# Fitting a nanobody across the strands and helices of a DUF1353 protein

The site on this bacterial DUF1353 domain-containing protein poses a mixed chemical problem. Its strands and helices set greasy side chains among charges and backbone groups, so a binder has to cover hydrocarbon without stranding polar atoms. Every structure and outcome here is a computed prediction, and none comes from an experiment.

Target: MWITDVHVTDVDGSFGDFMLEEALVYMDGNDKEWITPPLFVSDLSSIPALLRPFIPKTILGKAPWLHDYLYRTQPEGVTRKRADQLFKEGALDEGMPHWKSHIMYRGLRLGGWMAWRKNKKLISSGVA

Starting nanobody: EVQLVESGGGLVQAGGSLRLSCVASGITIEGHELAWYRQPPGNERDWVATIYLDKTAYADSVKGRFTVSRDNAKNTLYLQMNSLEPEDTATYYCWDYDALIWGQGTLVTVSS

Numbering is sequential along each chain, with no antibody scheme applied. All substitutions are in the nanobody, and each mutant is built on and compared with the incumbent, the best design so far.

## CDR2 and CDR3 against the target

The first mutant combines Lys55Asn, Thr56Leu and Tyr97Leu. In CDR2, Lys55 lies against target Met19 and Leu39, which Thr56 only grazes, while Tyr97 in CDR3 meets target Phe40 and Tyr69. The modelled interface deteriorates sharply. No binding arrangement is predicted with confidence, so the cause is unclear.

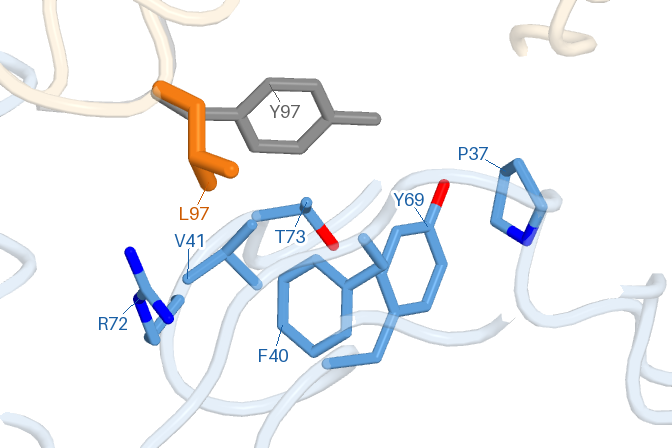
Tyr97Leu near target Phe40 and Tyr69, with the old side chain gray, the new one orange and target residues blue. Throughout, dashed lines are the polar contacts of just the one model drawn; a bond that most other predictions lack is treated as absent in the text.

Trp95Ser and Leu100Ile both alter CDR3 where it faces the target's helices: Trp95 covers Thr73 and Ile123, and Leu100 touches Asn119 and Leu122. Again the modelled interface deteriorates greatly, and the nanobody's position is uncertain. Serine may leave a gap where the broad indole ring was.

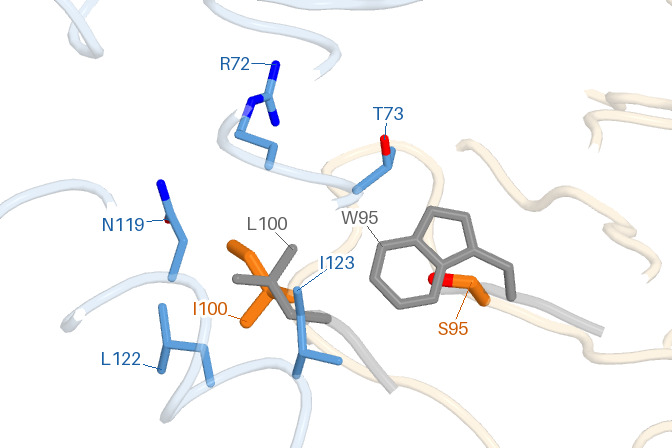
Trp95Ser and Leu100Ile near target Thr73, Leu122 and Ile123.

Leu100Ile alone rearranges the hydrocarbon beside target Asn119 and Leu122. The modelled interface holds steady, and the starting design stays. Isoleucine also reaches target Arg72 and Ile123, and the nanobody's Glu33 gains a hydrogen bond to the target's Phe40 backbone, without net benefit. This tolerance points to Trp95Ser as the previous mutant's problem.

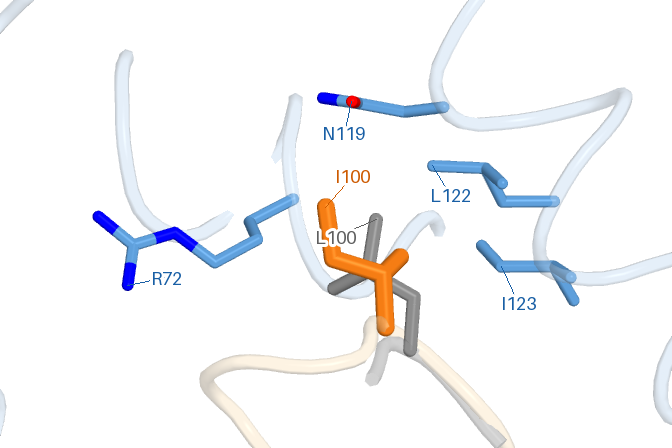
Leu100Ile with target Arg72, Asn119, Leu122 and Ile123.

## The strand and the neighbouring helices

Glu33 in CDR1 hydrogen-bonds to the backbone of target Val41, Thr50 in CDR2 rests against target Leu39, and Tyr97 meets target Phe40 and Tyr69. With Glu33Gln, Thr50Asn and Tyr97Leu together, the modelled interface deteriorates. The prediction is too uncertain to show which substitution matters.

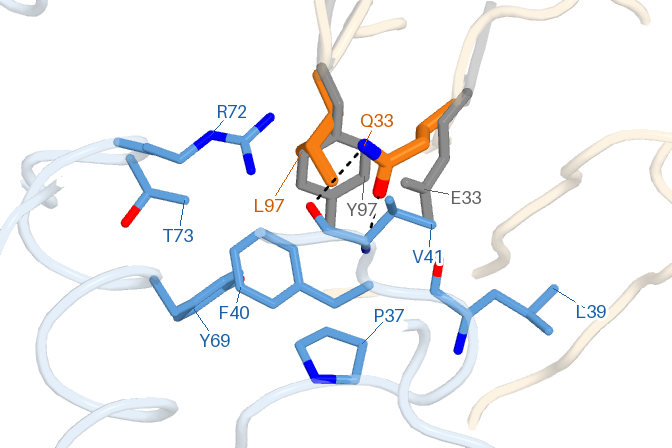
Glu33Gln and Tyr97Leu near target Phe40, Val41 and Tyr69.

Leu100Phe puts a ring in place of the leucine touching target Asn119 and Leu122. Here the modelled interface deteriorates. Phenylalanine adds target Arg72 and Ile123, just as isoleucine does, but Glu33 loses its bond to target Val41. The bulkier ring may nudge the nanobody away from the strand.

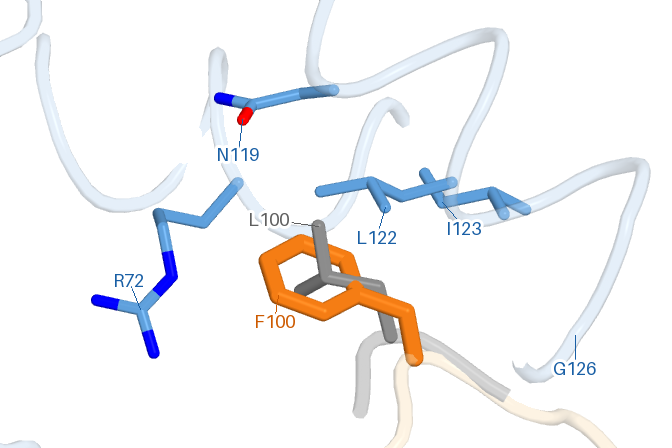
Leu100Phe with target Arg72, Asn119, Leu122 and Ile123.

Thr50Trp and Leu100Tyr enlarge the side chains facing target Leu39 and target Asn119 and Leu122, respectively. The modelled interface deteriorates severely. There is no dependable complex to inspect, though crowding is plausible at either position.

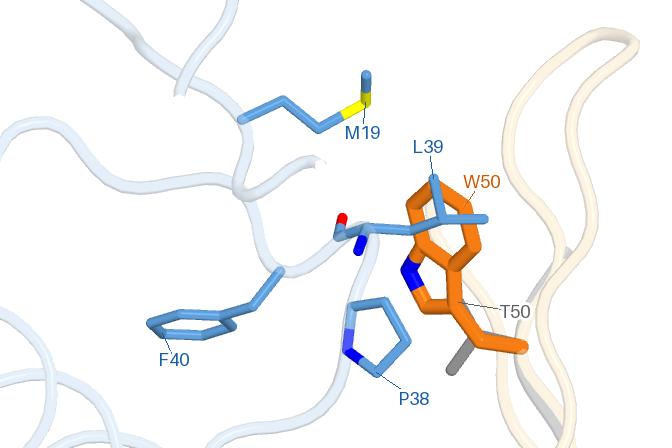
Thr50Trp, laid onto the incumbent's pose, near target Pro38 and Leu39.

Tyr97Pro replaces the ring beside target Phe40 and Tyr69, while Leu100Val shortens the side chain beside target Asn119 and Leu122. For this pair, the modelled interface deteriorates and the placement becomes unreliable. Both changes remove surface, and proline could also distort the loop.

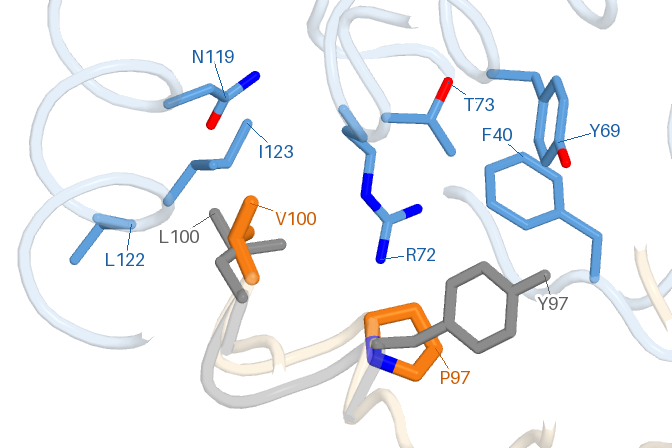
Tyr97Pro and Leu100Val near target Phe40, Tyr69 and Leu122.

Glu33Ile, Thr50Phe and Ile101Leu change the residues that meet the target's Val41 backbone, Leu39 and Gly126, in that order. A large deterioration of the modelled interface follows, with no trustworthy contacts. One possible cost is that isoleucine's side chain cannot hydrogen-bond to the strand.

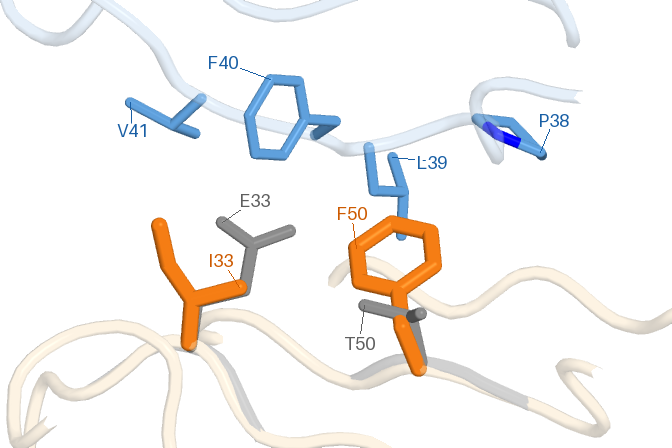
Glu33Ile and Thr50Phe, laid onto the incumbent's pose, near target Leu39 and Val41.

Next come Thr50Val opposite target Leu39, Tyr97Pro opposite target Phe40 and Tyr69, and Ile101Asn opposite target Gly126. The modelled interface deteriorates heavily, leaving the binding mode unresolved. Proline at 97 is a suspect again, but it is never tested alone.

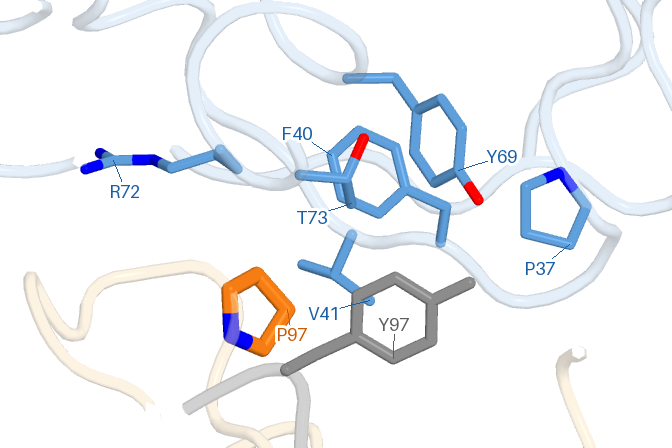
Tyr97Pro near target Phe40, Tyr69 and Arg72.

Glu33Trp, by itself, replaces the carboxylate bonded to the target's Val41 backbone. The modelled interface deteriorates drastically. Although no reliable geometry emerges, the substitution is isolated, and the likely reading is that a large ring suits this spot poorly.

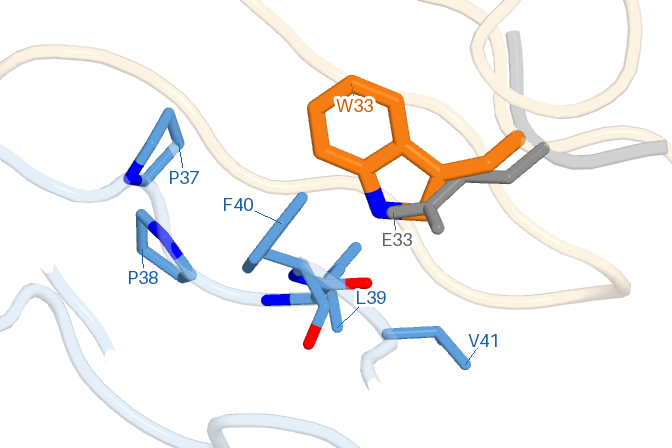
Glu33Trp near target Leu39, Phe40 and Val41.

Thr50Tyr and Ala57Leu add bulk to CDR2, where Thr50 touches target Leu39 and Ala57 touches target Pro38 and Leu39. The modelled interface deteriorates steeply, and the nanobody has no settled position. Perhaps these small residues already fill the available room.

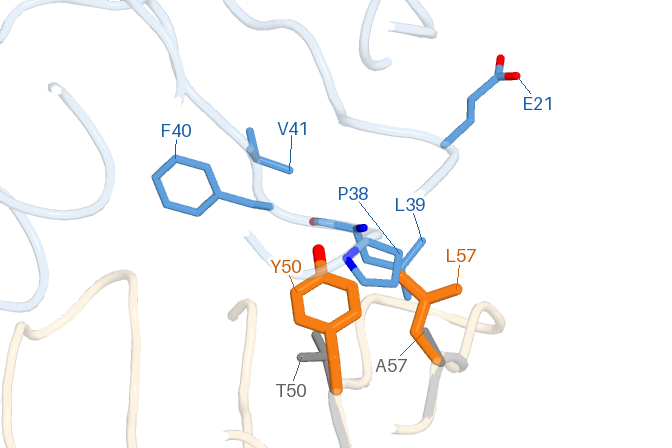
Thr50Tyr and Ala57Leu, laid onto the incumbent's pose, near target Pro38 and Leu39.

Thr50Ile, Tyr97Arg and Leu100Tyr span the site, altering the contacts with target Leu39, with Phe40 and Tyr69, and with Asn119 and Leu122. Once more the modelled interface deteriorates by a wide margin. The structure is too doubtful to explain it, though arginine would bring positive charge near target Arg72.

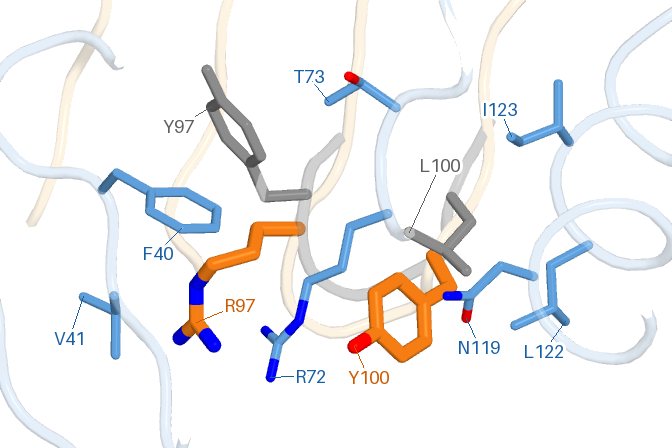
Tyr97Arg and Leu100Tyr near target Phe40, Arg72 and Leu122.

## The helix end and the CDR2 patch

Ile101Gln changes the CDR3 residue resting against target Gly126, at the end of a helix. The modelled interface improves, and this mutant becomes the incumbent. Glutamine hydrogen-bonds to the backbone of target Leu122 and Gly126. A helix's last turn leaves carbonyls short of partners, which probably suits an amide better than hydrocarbon.

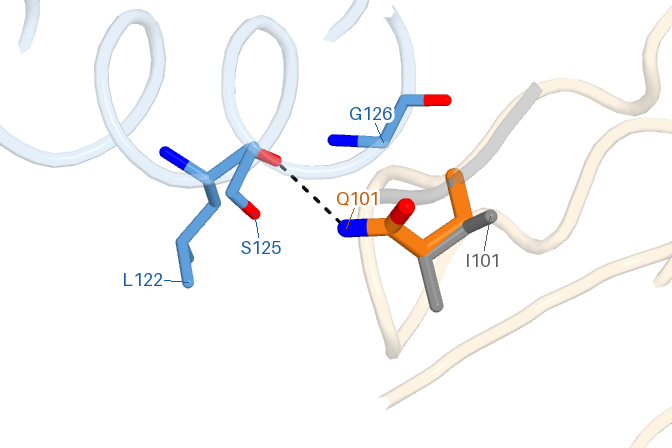
Ile101Gln with target Leu122, Ser125 and Gly126.

Thr50Leu and Ala57Tyr, added to the Gln101 design, replace the small residues over target Leu39 and Pro38. The modelled interface deteriorates strongly. No credible arrangement is predicted, and crowding remains a reasonable guess.

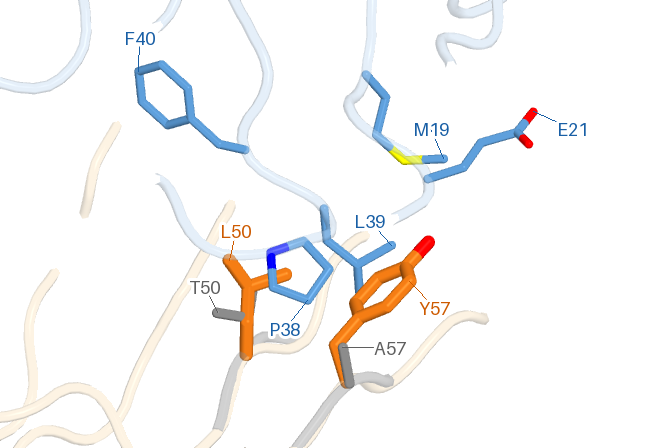
Thr50Leu and Ala57Tyr, laid onto the incumbent's pose, near target Pro38 and Leu39.

Glu30Ser, Lys55Arg and Tyr97Phe arrive together. Glu30 in CDR1 has no consistent partner, and Lys55 touches target Met19 and Leu39. Tyr97 meets target Phe40 and Tyr69, and its backbone now bonds to target Arg72. The modelled interface improves, so all three are carried forward. Arg55 trades Met19 for a salt bridge with target Glu21 while keeping Leu39. Phe97 preserves tyrosine's contacts, and Ser30 remains unengaged. The salt bridge is an appealing explanation, but the credit cannot be divided.

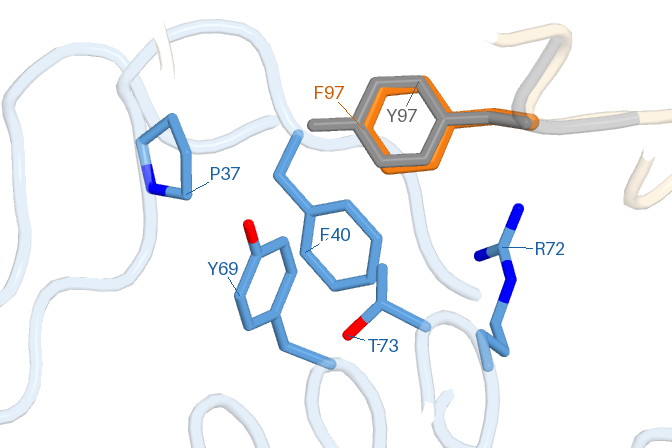
Tyr97Phe with target Phe40, Tyr69 and Arg72.

## Position 100 and the rest of the interface

Leu100Ile returns on this new background, where leucine still touches target Asn119 and Leu122. The modelled interface is essentially unchanged, and the incumbent stays. Isoleucine again adds target Arg72 and Ile123, but Phe97 loses its backbone bond to Arg72, which may cancel the gain.

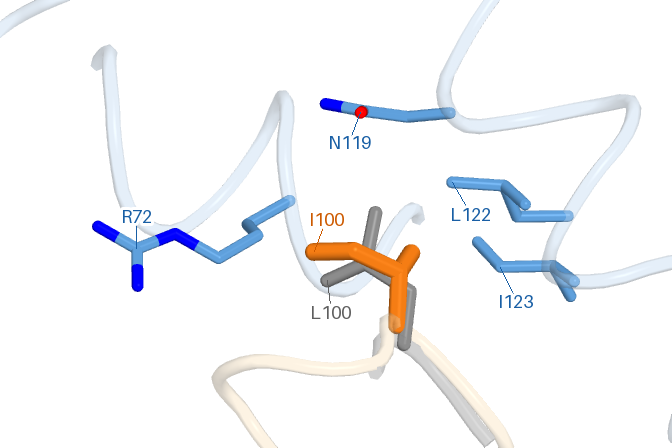
Leu100Ile among target Arg72, Asn119, Leu122 and Ile123.

Another mutant carries Tyr52Leu, Phe97Tyr and Leu100Trp. Tyr52 in CDR2 covers target Val11, Met19 and Val41, Phe97 meets target Phe40, Tyr69 and Arg72, and Leu100 sits by target Asn119 and Leu122. The modelled interface deteriorates sharply. Leu52 only brushes target Met19, Leu39 and Val41, and Tyr97 loses target Tyr69. Trp100 adds target Arg72 and Ile123 and a backbone-to-backbone bond with Ser124, yet Glu33 and Gln101 lose their bonds to target Val41 and Leu122, respectively. The losses apparently outweigh tryptophan's extra reach.

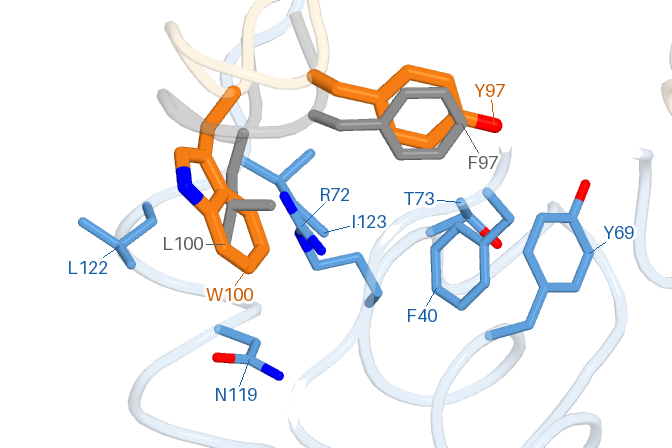
Phe97Tyr and Leu100Trp with target Phe40, Tyr69, Arg72 and Leu122.

Tyr52His shrinks the ring over target Val11, Met19 and Val41, Arg55Ile removes the charge paired with target Glu21, and Leu100Asp introduces one beside target Asn119 and Leu122. The modelled interface deteriorates greatly, with no clear binding mode. Losing the salt bridge and setting a carboxylate against hydrocarbon could both contribute.

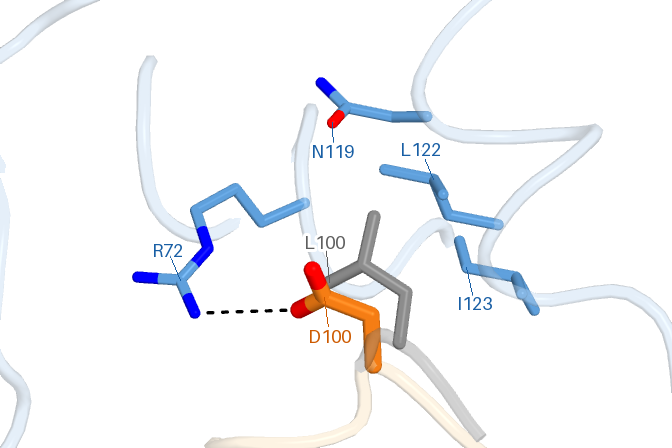
Leu100Asp near target Arg72, Asn119, Leu122 and Ile123.

Glu33Asn shortens and neutralizes the residue that touches target Val41 and bonds to its backbone, while Leu100Ile again changes the contact with target Asn119 and Leu122. The modelled interface improves, and both substitutions are kept. Asn33 retains those Val41 contacts and also bonds to the target's Leu39 backbone. Ile100 adds target Arg72 and Ile123, and Trp95 now reaches Arg72 too. Since Leu100Ile alone is neutral, asparagine probably drives the gain, though the two may cooperate. Its amide can both donate and accept hydrogen bonds, apparently at a suitable length for this strand.

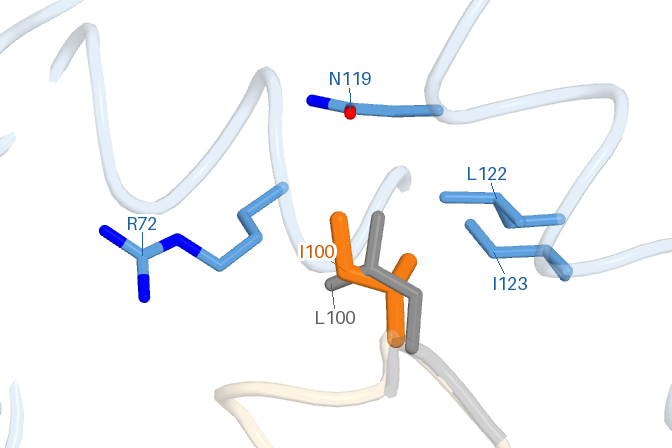
Leu100Ile beside target Arg72, Asn119, Leu122 and Ile123.

## What this target wants

The best design carries Glu30Ser, Glu33Asn, Lys55Arg, Tyr97Phe, Leu100Ile and Ile101Gln. Its modelled interface improves greatly on the start, although confidence in the predicted complex is only moderate.

Final nanobody: EVQLVESGGGLVQAGGSLRLSCVASGITISGHNLAWYRQPPGNERDWVATIYLDRTAYADSVKGRFTVSRDNAKNTLYLQMNSLEPEDTATYYCWDFDAIQWGQGTLVTVSS

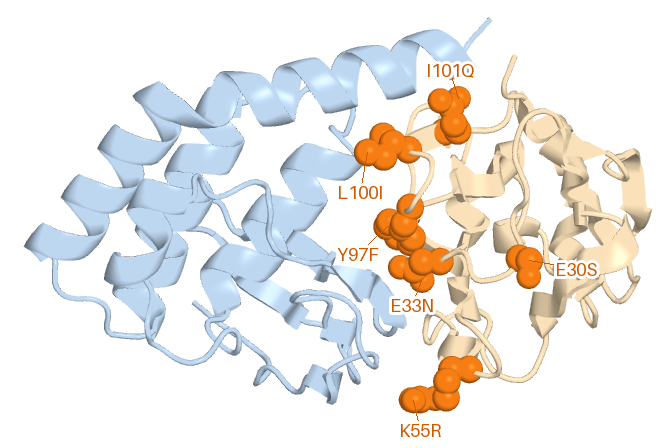
The final complex, with the target pale blue, the nanobody pale orange and changed side chains as orange spheres.

The predictions favor amides where the target exposes backbone: Asn33 against target Leu39 and Val41, and Gln101 against target Leu122 and Gly126, with a further bond to Ser125. They favor aromatic cover from Tyr52 over target Val11, Met19 and Val41, Trp95 over target Arg72, Thr73 and Ile123, and Phe97 over target Phe40 and Tyr69. Arg55 supplies a partner for target Glu21, and position 100 suits leucine or isoleucine.

Framework contacts, never varied, complete the interface: Tyr37 bonds to target Tyr69, Glu44 pairs with target Lys32, and Trp47 covers target Pro37 and Pro38.

The predictions disfavor tryptophan at 33 and rings at 100. They also argue for keeping the rings at 52, 95 and 97 and the small Thr50 and Ala57, though that evidence comes only from combined substitutions.